Side-chain replacements in a nanobody against an aldolase/adducin domain protein

The starting design was a nanobody that rested two of its binding loops, CDR1 and CDR3, against a class II aldolase/adducin N-terminal domain-containing protein from Rhabditomorpha. All structures were generated by a model, and all effects on binding were predicted from them rather than measured.

The target, possibly a single domain of the protein: MEKDEGEGSGSECVIHTHSKSANFITQLIKSDTFEISHQEYIKGIYDPFSGKALKYSDTLTIPIIENMPSESQLLEPIRGVLENHPQAIAVLVRNHGLFVWGPTWESTKIMTECIDYLLELAIEMEKMSIPLVKEGGFEKEDNLSEKMRTLLFSDVASV

The starting nanobody: QVQLAESGGGLVQPGGSLRLSCSASGGFFLALKMGWYRQAPGKQRELVASIKAGPDDSTNYADSVKGRFTISRDNVEKRVYLEMNNLKPEDTAVYYCNAKRILLEYWGQGTQVTVSS

Here is the predicted structure of the unmutated complex.
């Protein structure tokens, strides 16, 4: 797990890891996003729109981008992720790894560990043909957050 | 993408007050560090005040404005304010709203503040 404090780029911390789970999941998922819902460790993920942890029933969505020959060449694609997916707190890079960002090093580290667990779990679920996202990913209580996430990823999916 | 729009500039006499407002469009306002910069003719753009994102709303001020200017943010309305009191002729400048996140920086178009009798 590599730490990058994001000097000169605002107030967020960044963690980059080359975990095997992050690498392998990007080979199983053909779309441009990884999604998983109804998992306990989703509650370890911070939502920058609400300022609160995600709920068990929320869908965690992580954009997937193409790898580049060097890590410095990933800065522009990652900038694009932040602009197009402002709710995102992480990005997967195909055949490479994972970047996670957050307001503090401690919270970013916790989120990275929760995501890595979820990716490991998702790999096993995919092998067993168990759906990663359950129907009814929203409850009756938070339609606004779901609408905002749908609109955000709608634009990306259309492109 | 964040778009920033400033308002509230104008002409005011020395010792007067103005309140600048900046509206931000975009769904990630809570993640943005917000700030006000100013640029007088022939000078470099300089930080006036900033306010951190998230639960730590700590503020920072240029020495020249401490005690006279107050930055604040409204996370519901997605606005940031600069209350400017006891204005001096040297505060005359174009004031710019700024927003920062990791790898991202956005600027408004600026609003003119003129302190003159």
């Amino acid at each position: 797990m590599e730490k990058d404090e994001g000097e000169g780029s605002g107030s967020e911390c960044v963690i980059h890891t080359h975990s095997k789970s992050a690498n392998f999941i990007t080979q199983l998922i053909k779309s441009d996003t990884f999604e998983i819902s109804h998992q306990e460790y989703i509650k370890g993920i911070y939502d920058p729109f609400s300022g609160k942890a995600l709920k068990y029933s929320d869908t965690l969505t992580i954009p997937i981008i193409e790898n580049m020959p060097s890590e410095s060449q990933l800065l522009e694609p990652i900038r694009g992720v932040l602009e197009n997916h402002p709710q995102a707190i992480a990005v997967l890079v195909r055949n490479h790894g994972l970047f996670v960002w957050g307001p503090t090093w401690e919270s970013t580290k916790i989120m990275t560990e929760c995501i890595d667990y979820l990716l490991e779990l998702a790999i096993e679920m995919e092998k067993m043909s168990i759906p990663l996202v359950k129907e009814g990913g929203f409850e009756k209580e938070d339609n606004l957050s779901e609408k905002m996430r749908t609109l955000l990823f709608s634009d990306v999916a259309s492109v | 993408q964040v778009q920033l729009a400033e308002s509230g500039g104008g002409l005011v006499q020395p010792g007067g007050s103005l309140r600048l407002s900046c509206s931000a469009s975009g769904g990630f306002f809570l993640a943005l560090k917000m700030g006000w910069y100013r640029q007088a003719p022939g000078k470099q753009r300089e930080l006036v005040a900033s306010i951190k994102a998230g639960p730590d709303d700590s503020t920072n001020y240029a020495d020249s404005v401490k005690g006279r200017f107050t930055i604040s943010r409204d996370n519901v309305e997605k606005r940031v304010y600069l209350e400017m009191n006891n204005l001096k002729p040297e505060d005359t400048a174009v004031y710019y709203c700024n927003a920062k996140r990791i790898l991202l920086e956005y600027w408004g178009q600026g609003t003119q503040v003129t302190v003159s009798s």

Numbering ran sequentially along each chain, with no antibody scheme. In CDR1, the binder's Phe28 lay against target Phe49 and Pro86, and its Leu30 against target Pro48, Phe49 and Ser50. In CDR3, Arg101 formed a salt bridge with target Glu12 and a hydrogen bond to the backbone of target Pro86. The binder's Ile102 met target Glu12, Val14 and Leu82, while its Leu103 and Leu104 covered a helical stretch of the target from Leu75 to Glu83. Each mutant was made from, and compared with, the best design so far, called the incumbent.

The first mutant put aspartate in place of Arg101 and gave a predicted loss. The model could not place it reliably, so its contacts were unknown. Aspartate is short, negative and unable to donate arginine's hydrogen bonds, so it probably gave up the link to target Pro86 while bringing a like charge near Glu12.

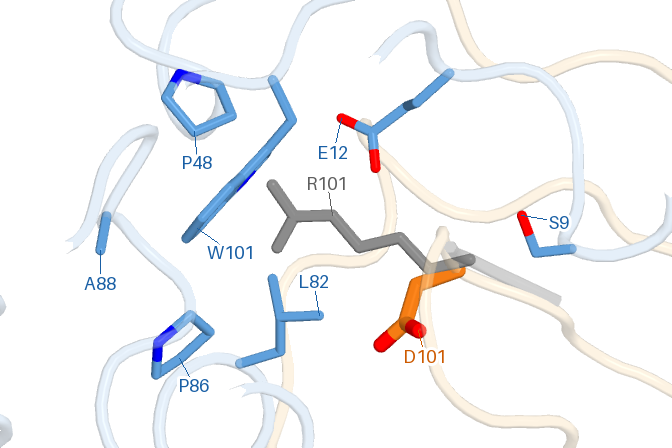
Aspartate in place of Arg101, overlaid on the earlier pose, with the old side chain gray, the new one orange, and target residues including Glu12, Pro86 and Ala88 blue. In every panel, a dashed line is a polar contact in that particular model; a bond that most other predictions lack is treated as absent in the text.

With aspartate in place of Leu30, the nanobody was less likely to bind, by the model. Leucine had leaned on target Pro48, Phe49 and Ser50, and the mutant had no dependable arrangement on the target. A carboxylate is costly to strip of water, and this largely nonpolar patch may have offered little in return.

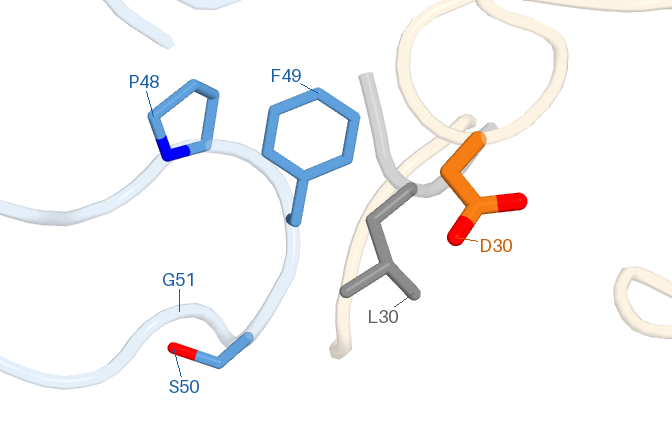
Aspartate in place of Leu30, with target Pro48, Phe49, Ser50 and Gly51.

Tyrosine in place of Phe28, aspartate in place of Arg101 and arginine in place of Tyr106 together produced a predicted loss. Phe28 had met target Phe49 and Pro86, whereas Tyr106 had only grazed target Glu83, and the new placement was uncertain. The aspartate had already been unfavorable alone, so little could be learned about its companions.

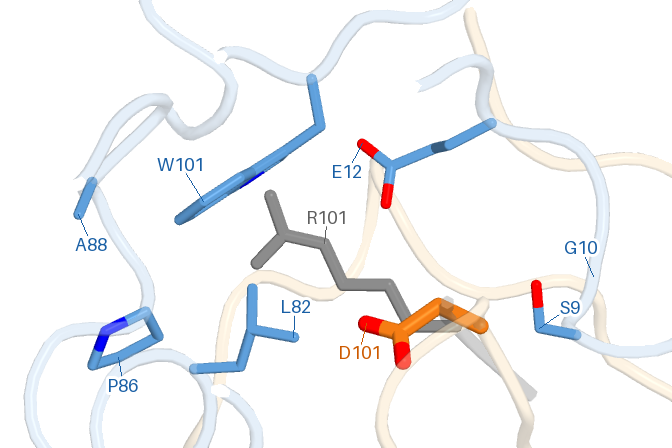
Aspartate in place of Arg101, overlaid on the earlier pose, with target Glu12, Leu82, Pro86 and Trp101.

Aspartate in place of Gly27 left the prediction essentially unchanged. Glycine had brushed target Phe49, and aspartate made fuller contact with it. An acid is a poor partner for an aromatic face, which may be why the added contact brought no benefit. The starting design remained the incumbent.

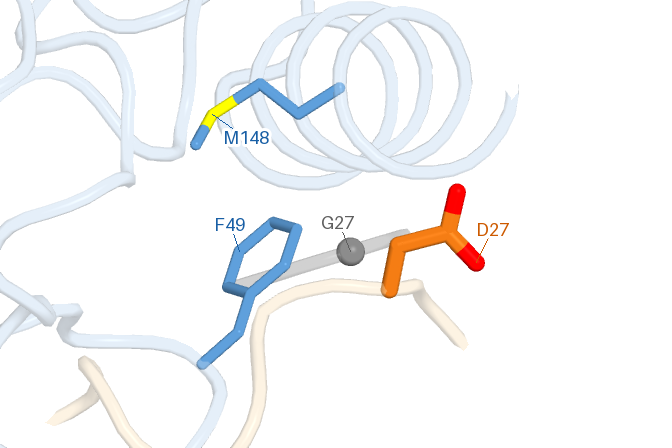
Aspartate in place of Gly27, with target Phe49 and Met148.

Phenylalanine in place of Ile102 brought a predicted gain. Like isoleucine, it touched target Val14 and Leu82, but it also reached target Ile78 and Trp101, and a backbone hydrogen bond took over from the packing against Glu12. The larger ring appeared to fill this hydrophobic site better, although the binder's Leu30 drew back from target Phe49. This mutant became the incumbent.

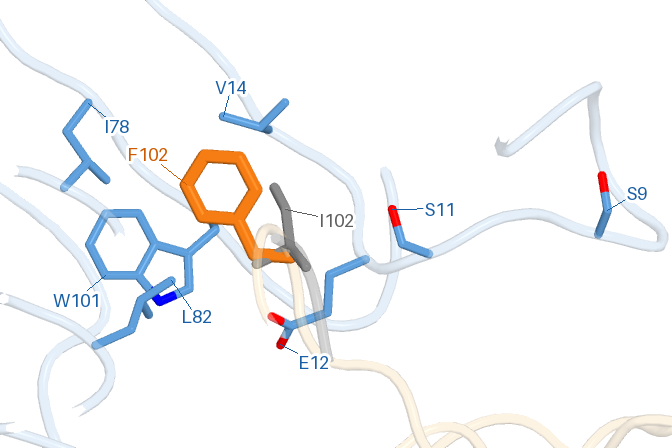
Phenylalanine in place of Ile102, with target Glu12, Val14, Ile78, Leu82 and Trp101.

Leucine in place of Phe28 made binding more likely, by the model, and was carried forward. Both side chains lay against target Phe49 and Pro86, so the contacts did not explain the gain. Meanwhile, the binder's Arg101 lost its salt bridge to target Glu12, which suggested that this charge pair was dispensable.

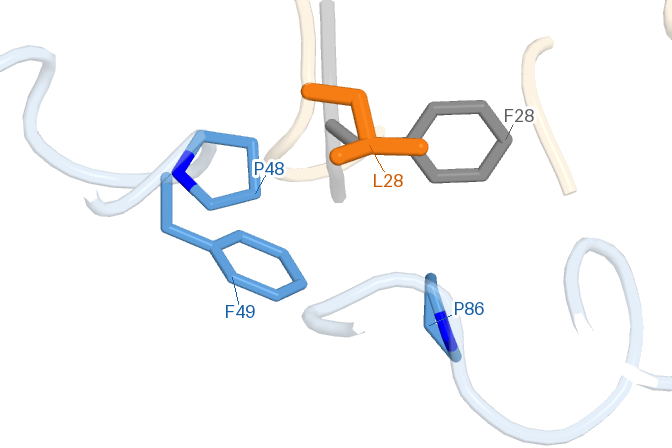
Leucine in place of Phe28, with target Pro48, Phe49 and Pro86.

The next mutant combined serine in place of Lys52 with arginine in place of Phe102, for a large predicted loss. No trustworthy complex emerged. Lys52 had lacked a steady partner, whereas Phe102 had sat among target Val14, Ile78, Leu82 and Trp101. A charge in that hydrophobic site was the likelier cause, though the replacements were not tested separately.

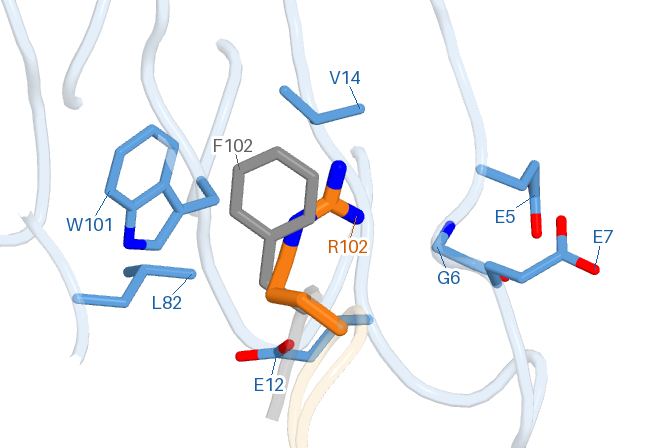
Arginine in place of Phe102, with target Glu12, Val14, Leu82 and Trp101.

Lysine in place of Arg101, together with isoleucine in place of Leu104, left the design far less likely to bind, by the model. Arginine had been touching target Pro48 and hydrogen bonding to the backbone of Pro86 and Ala88, while leucine had rested on target Arg79, Leu82 and Glu83. The mutant's position was unresolved. Even these conservative replacements alter geometry: lysine lacks arginine's broad array of donors, and isoleucine branches closer to the backbone. Either could have mattered.

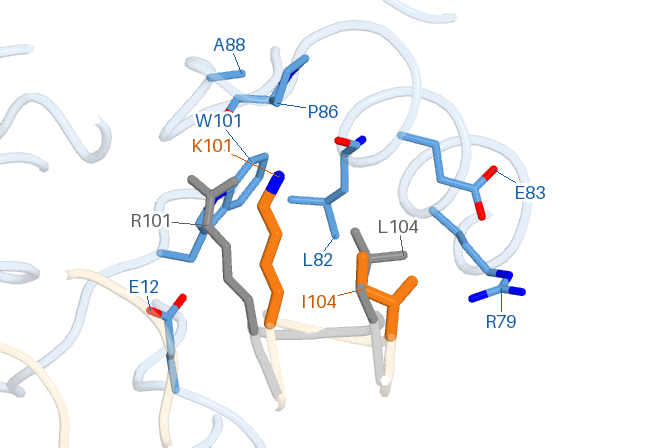
Lysine in place of Arg101 and isoleucine in place of Leu104, overlaid on the earlier pose, with target Arg79, Leu82, Glu83, Pro86 and Ala88.

Phenylalanine in place of Leu32, serine in place of Lys33 and isoleucine in place of Lys52 yielded a predicted gain, and all three entered the incumbent. Their own contacts explained little. Position 32 still had no steady partner, position 33 still skimmed target Gly10, and Ile52 just reached target Thr104. Elsewhere, the binder's Pro55 settled against target Gly51 and its Arg101 against target Leu82, while its Leu30 and Ala31 eased away from target Ser50 and Pro48, respectively. The benefit may have come from a small reseating of the loops.

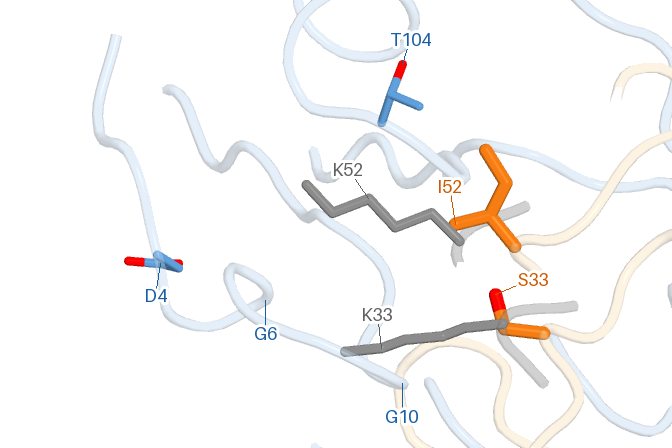
Serine in place of Lys33 and isoleucine in place of Lys52, with target Asp4, Gly6, Gly10 and Thr104.

With glycine in place of Leu30 and tyrosine in place of Gly54, the model judged binding more likely, and both were kept. Leu30 had by then made only glancing contacts, so glycine gave up little. In CDR2, where Gly54 had scarcely reached target Tyr46, the new ring lay against target Tyr46, Pro48, Gly51 and Pro103. The binder's Ser33 also gained a hydrogen bond to target Glu12, while its Pro55 left target Gly51. Aromatic rings fit well against prolines and other rings, making tyrosine a plausible contributor, although its effect was not isolated.

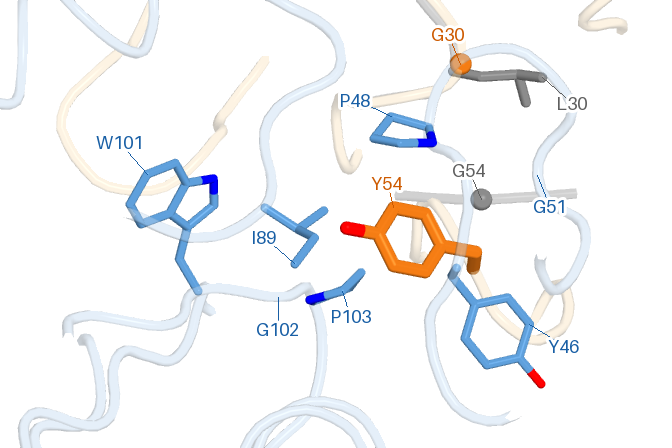
Tyrosine in place of Gly54 and glycine in place of Leu30, with target Tyr46, Pro48, Gly51 and Pro103.

Lysine in place of Arg101, this time alone, made no appreciable difference to the prediction, and the incumbent kept arginine. Lysine preserved the contact with target Leu82 and the hydrogen bond to the Pro86 backbone, but not the links to Pro48 and Ala88. The binder's Ile52 picked up target Pro103, and its Tyr54 lost target Gly51. This tolerance cast suspicion on Ile104 in the earlier double mutant, though the surrounding design had since changed.

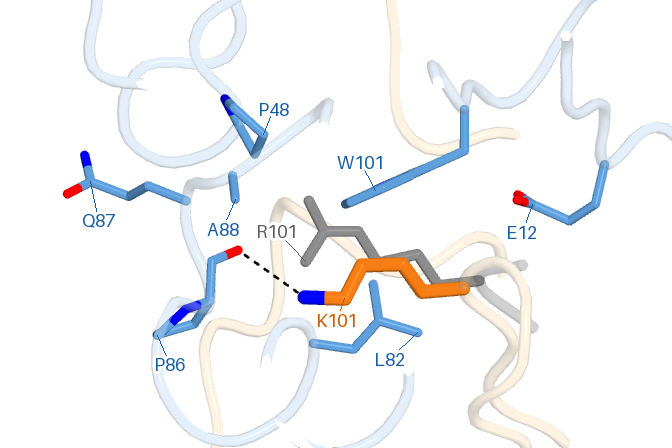
Lysine in place of Arg101, with target Pro48, Leu82, Pro86 and Ala88.

Glutamate in place of Gly30, threonine in place of Ala31 and arginine in place of Tyr54 resulted in a predicted loss. Glutamate reached target Phe49, and threonine kept alanine's contact with target Pro48. Arginine lay along target Ser50 and Gly51 and hydrogen bonded to the backbone of Phe49 and Ser50, but gave up tyrosine's packing with Tyr46, Pro48 and Pro103. The binder's Ser33 also lost its bond to target Glu12, and its Arg101 lost target Leu82. The new contacts apparently did not repay what was surrendered.

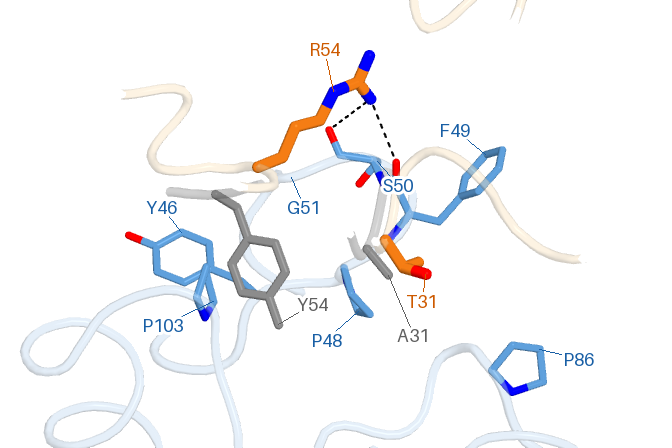
Arginine in place of Tyr54 and threonine in place of Ala31, with target Tyr46, Pro48, Phe49, Ser50 and Pro103.

Tyrosine in place of Arg101 caused a large predicted loss. It retained the contact with target Pro48 and the bond to the Ala88 backbone, and it both touched and hydrogen bonded to target Trp101. Gone were the contact with target Leu82, the bond to the Pro86 backbone, and the bond from binder Ser33 to target Glu12. Since lysine had kept these, a flexible, positive side chain seemed to suit the site better than a rigid ring.

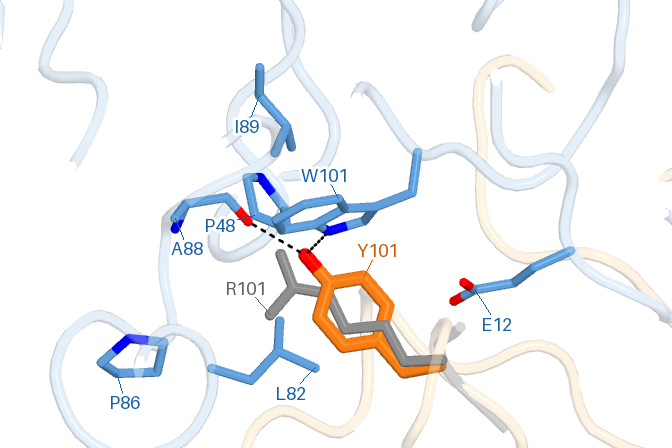
Tyrosine in place of Arg101, with target Pro48, Leu82, Pro86, Ala88 and Trp101.

A mutant with glycine in place of Leu103 was much less likely to bind, by the model. Leucine had spanned target Leu75, Ile78, Arg79 and Leu82, with a backbone hydrogen bond to Arg79, and without it the model found no convincing fit. Glycine removed the nonpolar cover for this helix face and may also have loosened CDR3.

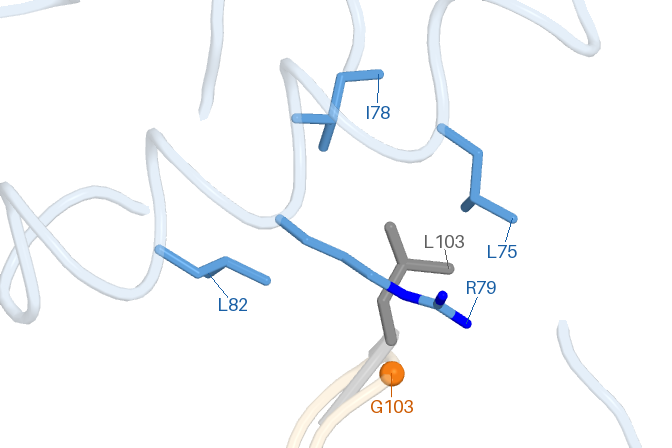
Glycine in place of Leu103, with target Leu75, Ile78, Arg79 and Leu82.

Threonine in place of Leu28, with serine in place of both Ala53 and Tyr54, led to a large predicted loss. Threonine held target Phe49 but not leucine's other partners, Pro48 and Pro86. Position 53 stayed at the edge of target Pro103, and Ser54 reduced tyrosine's broad footprint to a faint touch on target Gly51. New contacts from binder Ile52 to target Gly10 and from binder Asp56 to target Thr104 did not rescue it. The small polar side chains probably left too much nonpolar surface uncovered.

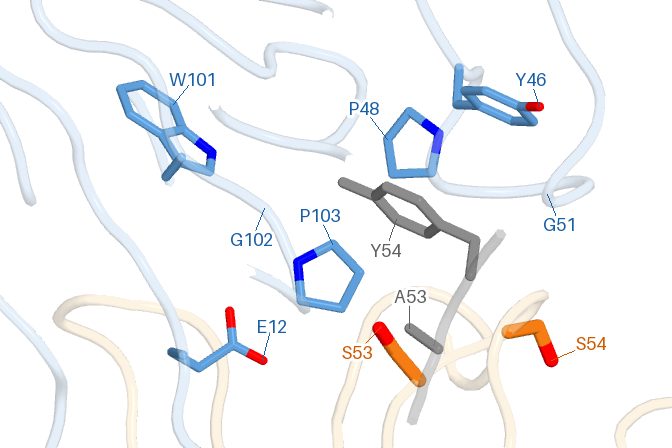
Serine in place of both Tyr54 and Ala53, with target Tyr46, Pro48, Gly51 and Pro103.

Phenylalanine in place of both Leu28 and Leu103, plus arginine in place of Lys100, came out as a predicted loss. Phe28 no longer reached target Pro86, and Arg100, like the lysine, made only marginal contact around target Glu12. Phe103 met the same helix residues as leucine but lacked the backbone hydrogen bond to target Arg79, and the binder's Arg101 and Phe102 both slipped off target Leu82. Extra bulk may have displaced CDR3, though no single replacement could be blamed.

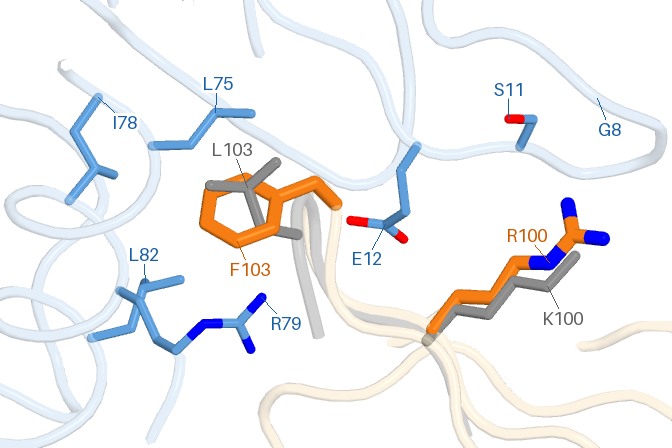
Phenylalanine in place of Leu103 and arginine in place of Lys100, with target Glu12, Leu75, Ile78, Arg79 and Leu82.

Phenylalanine in place of Leu28 and proline in place of Tyr54 lowered the modelled likelihood of binding. Phenylalanine kept target Phe49 and Pro86 but lost Pro48, and proline only grazed target Pro103, vacating most of tyrosine's patch. The binder's Ile52 and Asp56 gained target Pro103 and Thr104, respectively, while its Arg101 lost target Leu82. Both replacements may have contributed, since leucine had already outperformed phenylalanine at position 28.

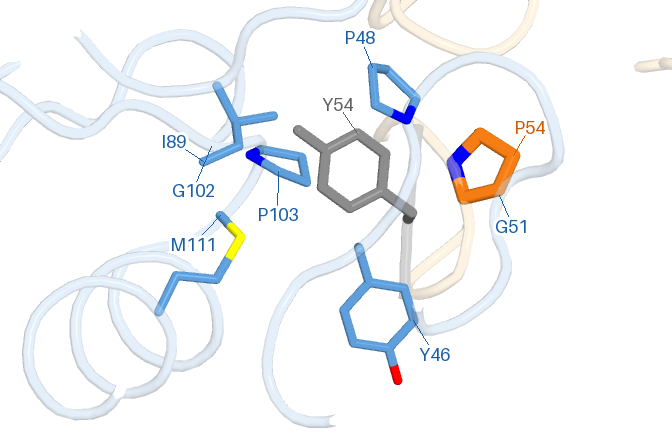
Proline in place of Tyr54, with target Tyr46, Pro48, Gly51 and Pro103.

For methionine in place of Arg101, the predicted loss was large. Arginine had lain against target Pro48 and Leu82 while bonding to the backbone of Pro86 and Ala88, and the mutant could not be positioned with confidence. Methionine is long and flexible, but its side chain has neither a charge nor a hydrogen bond donor, so reach alone appeared insufficient.

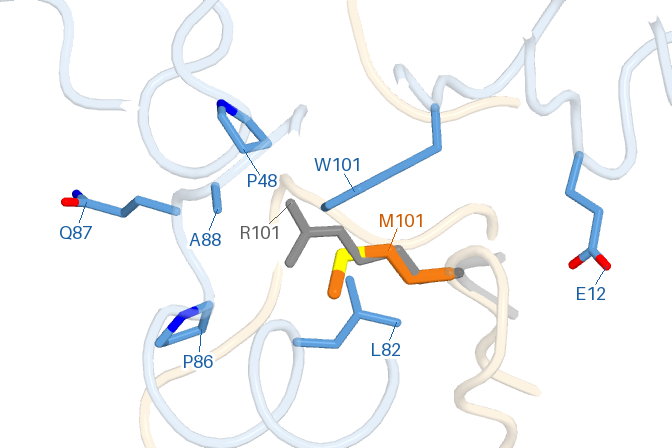
Methionine in place of Arg101, with target Pro48, Leu82, Pro86 and Ala88.

The best design overall was the incumbent established when Gly30 and Tyr54 joined Leu28, Phe32, Ser33, Ile52 and Phe102. By the model, it was far more likely to bind than the starting design, although confidence in its interface was only moderate.

Its sequence: QVQLAESGGGLVQPGGSLRLSCSASGGLFGAFSMGWYRQAPGKQRELVASIIAYPDDSTNYADSVKGRFTISRDNVEKRVYLEMNNLKPEDTAVYYCNAKRFLLEYWGQGTQVTVSS

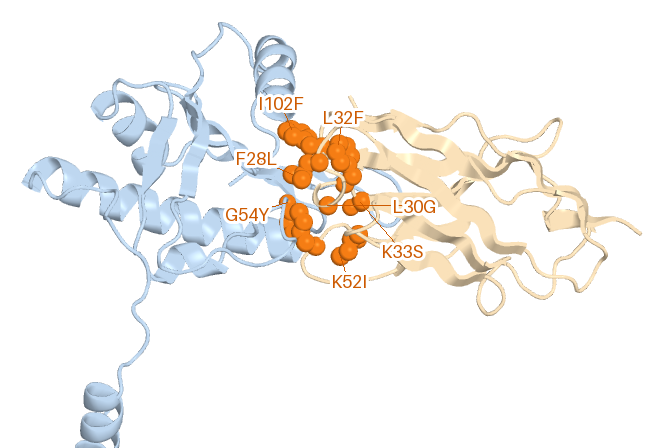
The whole final complex, with the target pale blue, the binder pale orange and the side chains that differ from the start as orange spheres.

Against this target, the predictions favored a hydrophobic run in CDR3: phenylalanine at 102 among target Val14, Ile78, Leu82 and Trp101, and leucines at 103 and 104 along the helix. Beside it, position 101 did best with arginine or lysine, long positive donors able to reach the backbone of target Pro86. The other loops were favored when they covered the surface around target Pro48, with leucine rather than phenylalanine at 28 and, on the evidence of combined replacements, tyrosine at 54. The binder's Ala31, Ile52 and Pro55 added supporting contacts, and its Ser33 a hydrogen bond to target Glu12.

The predictions argued against aspartate at 30 or 101, tyrosine or methionine at 101, and glycine at 103. Less directly, they also disfavored arginine at 102, a bulkier ring at 103, isoleucine at 104, and small or charged substitutes for the tyrosine at 54.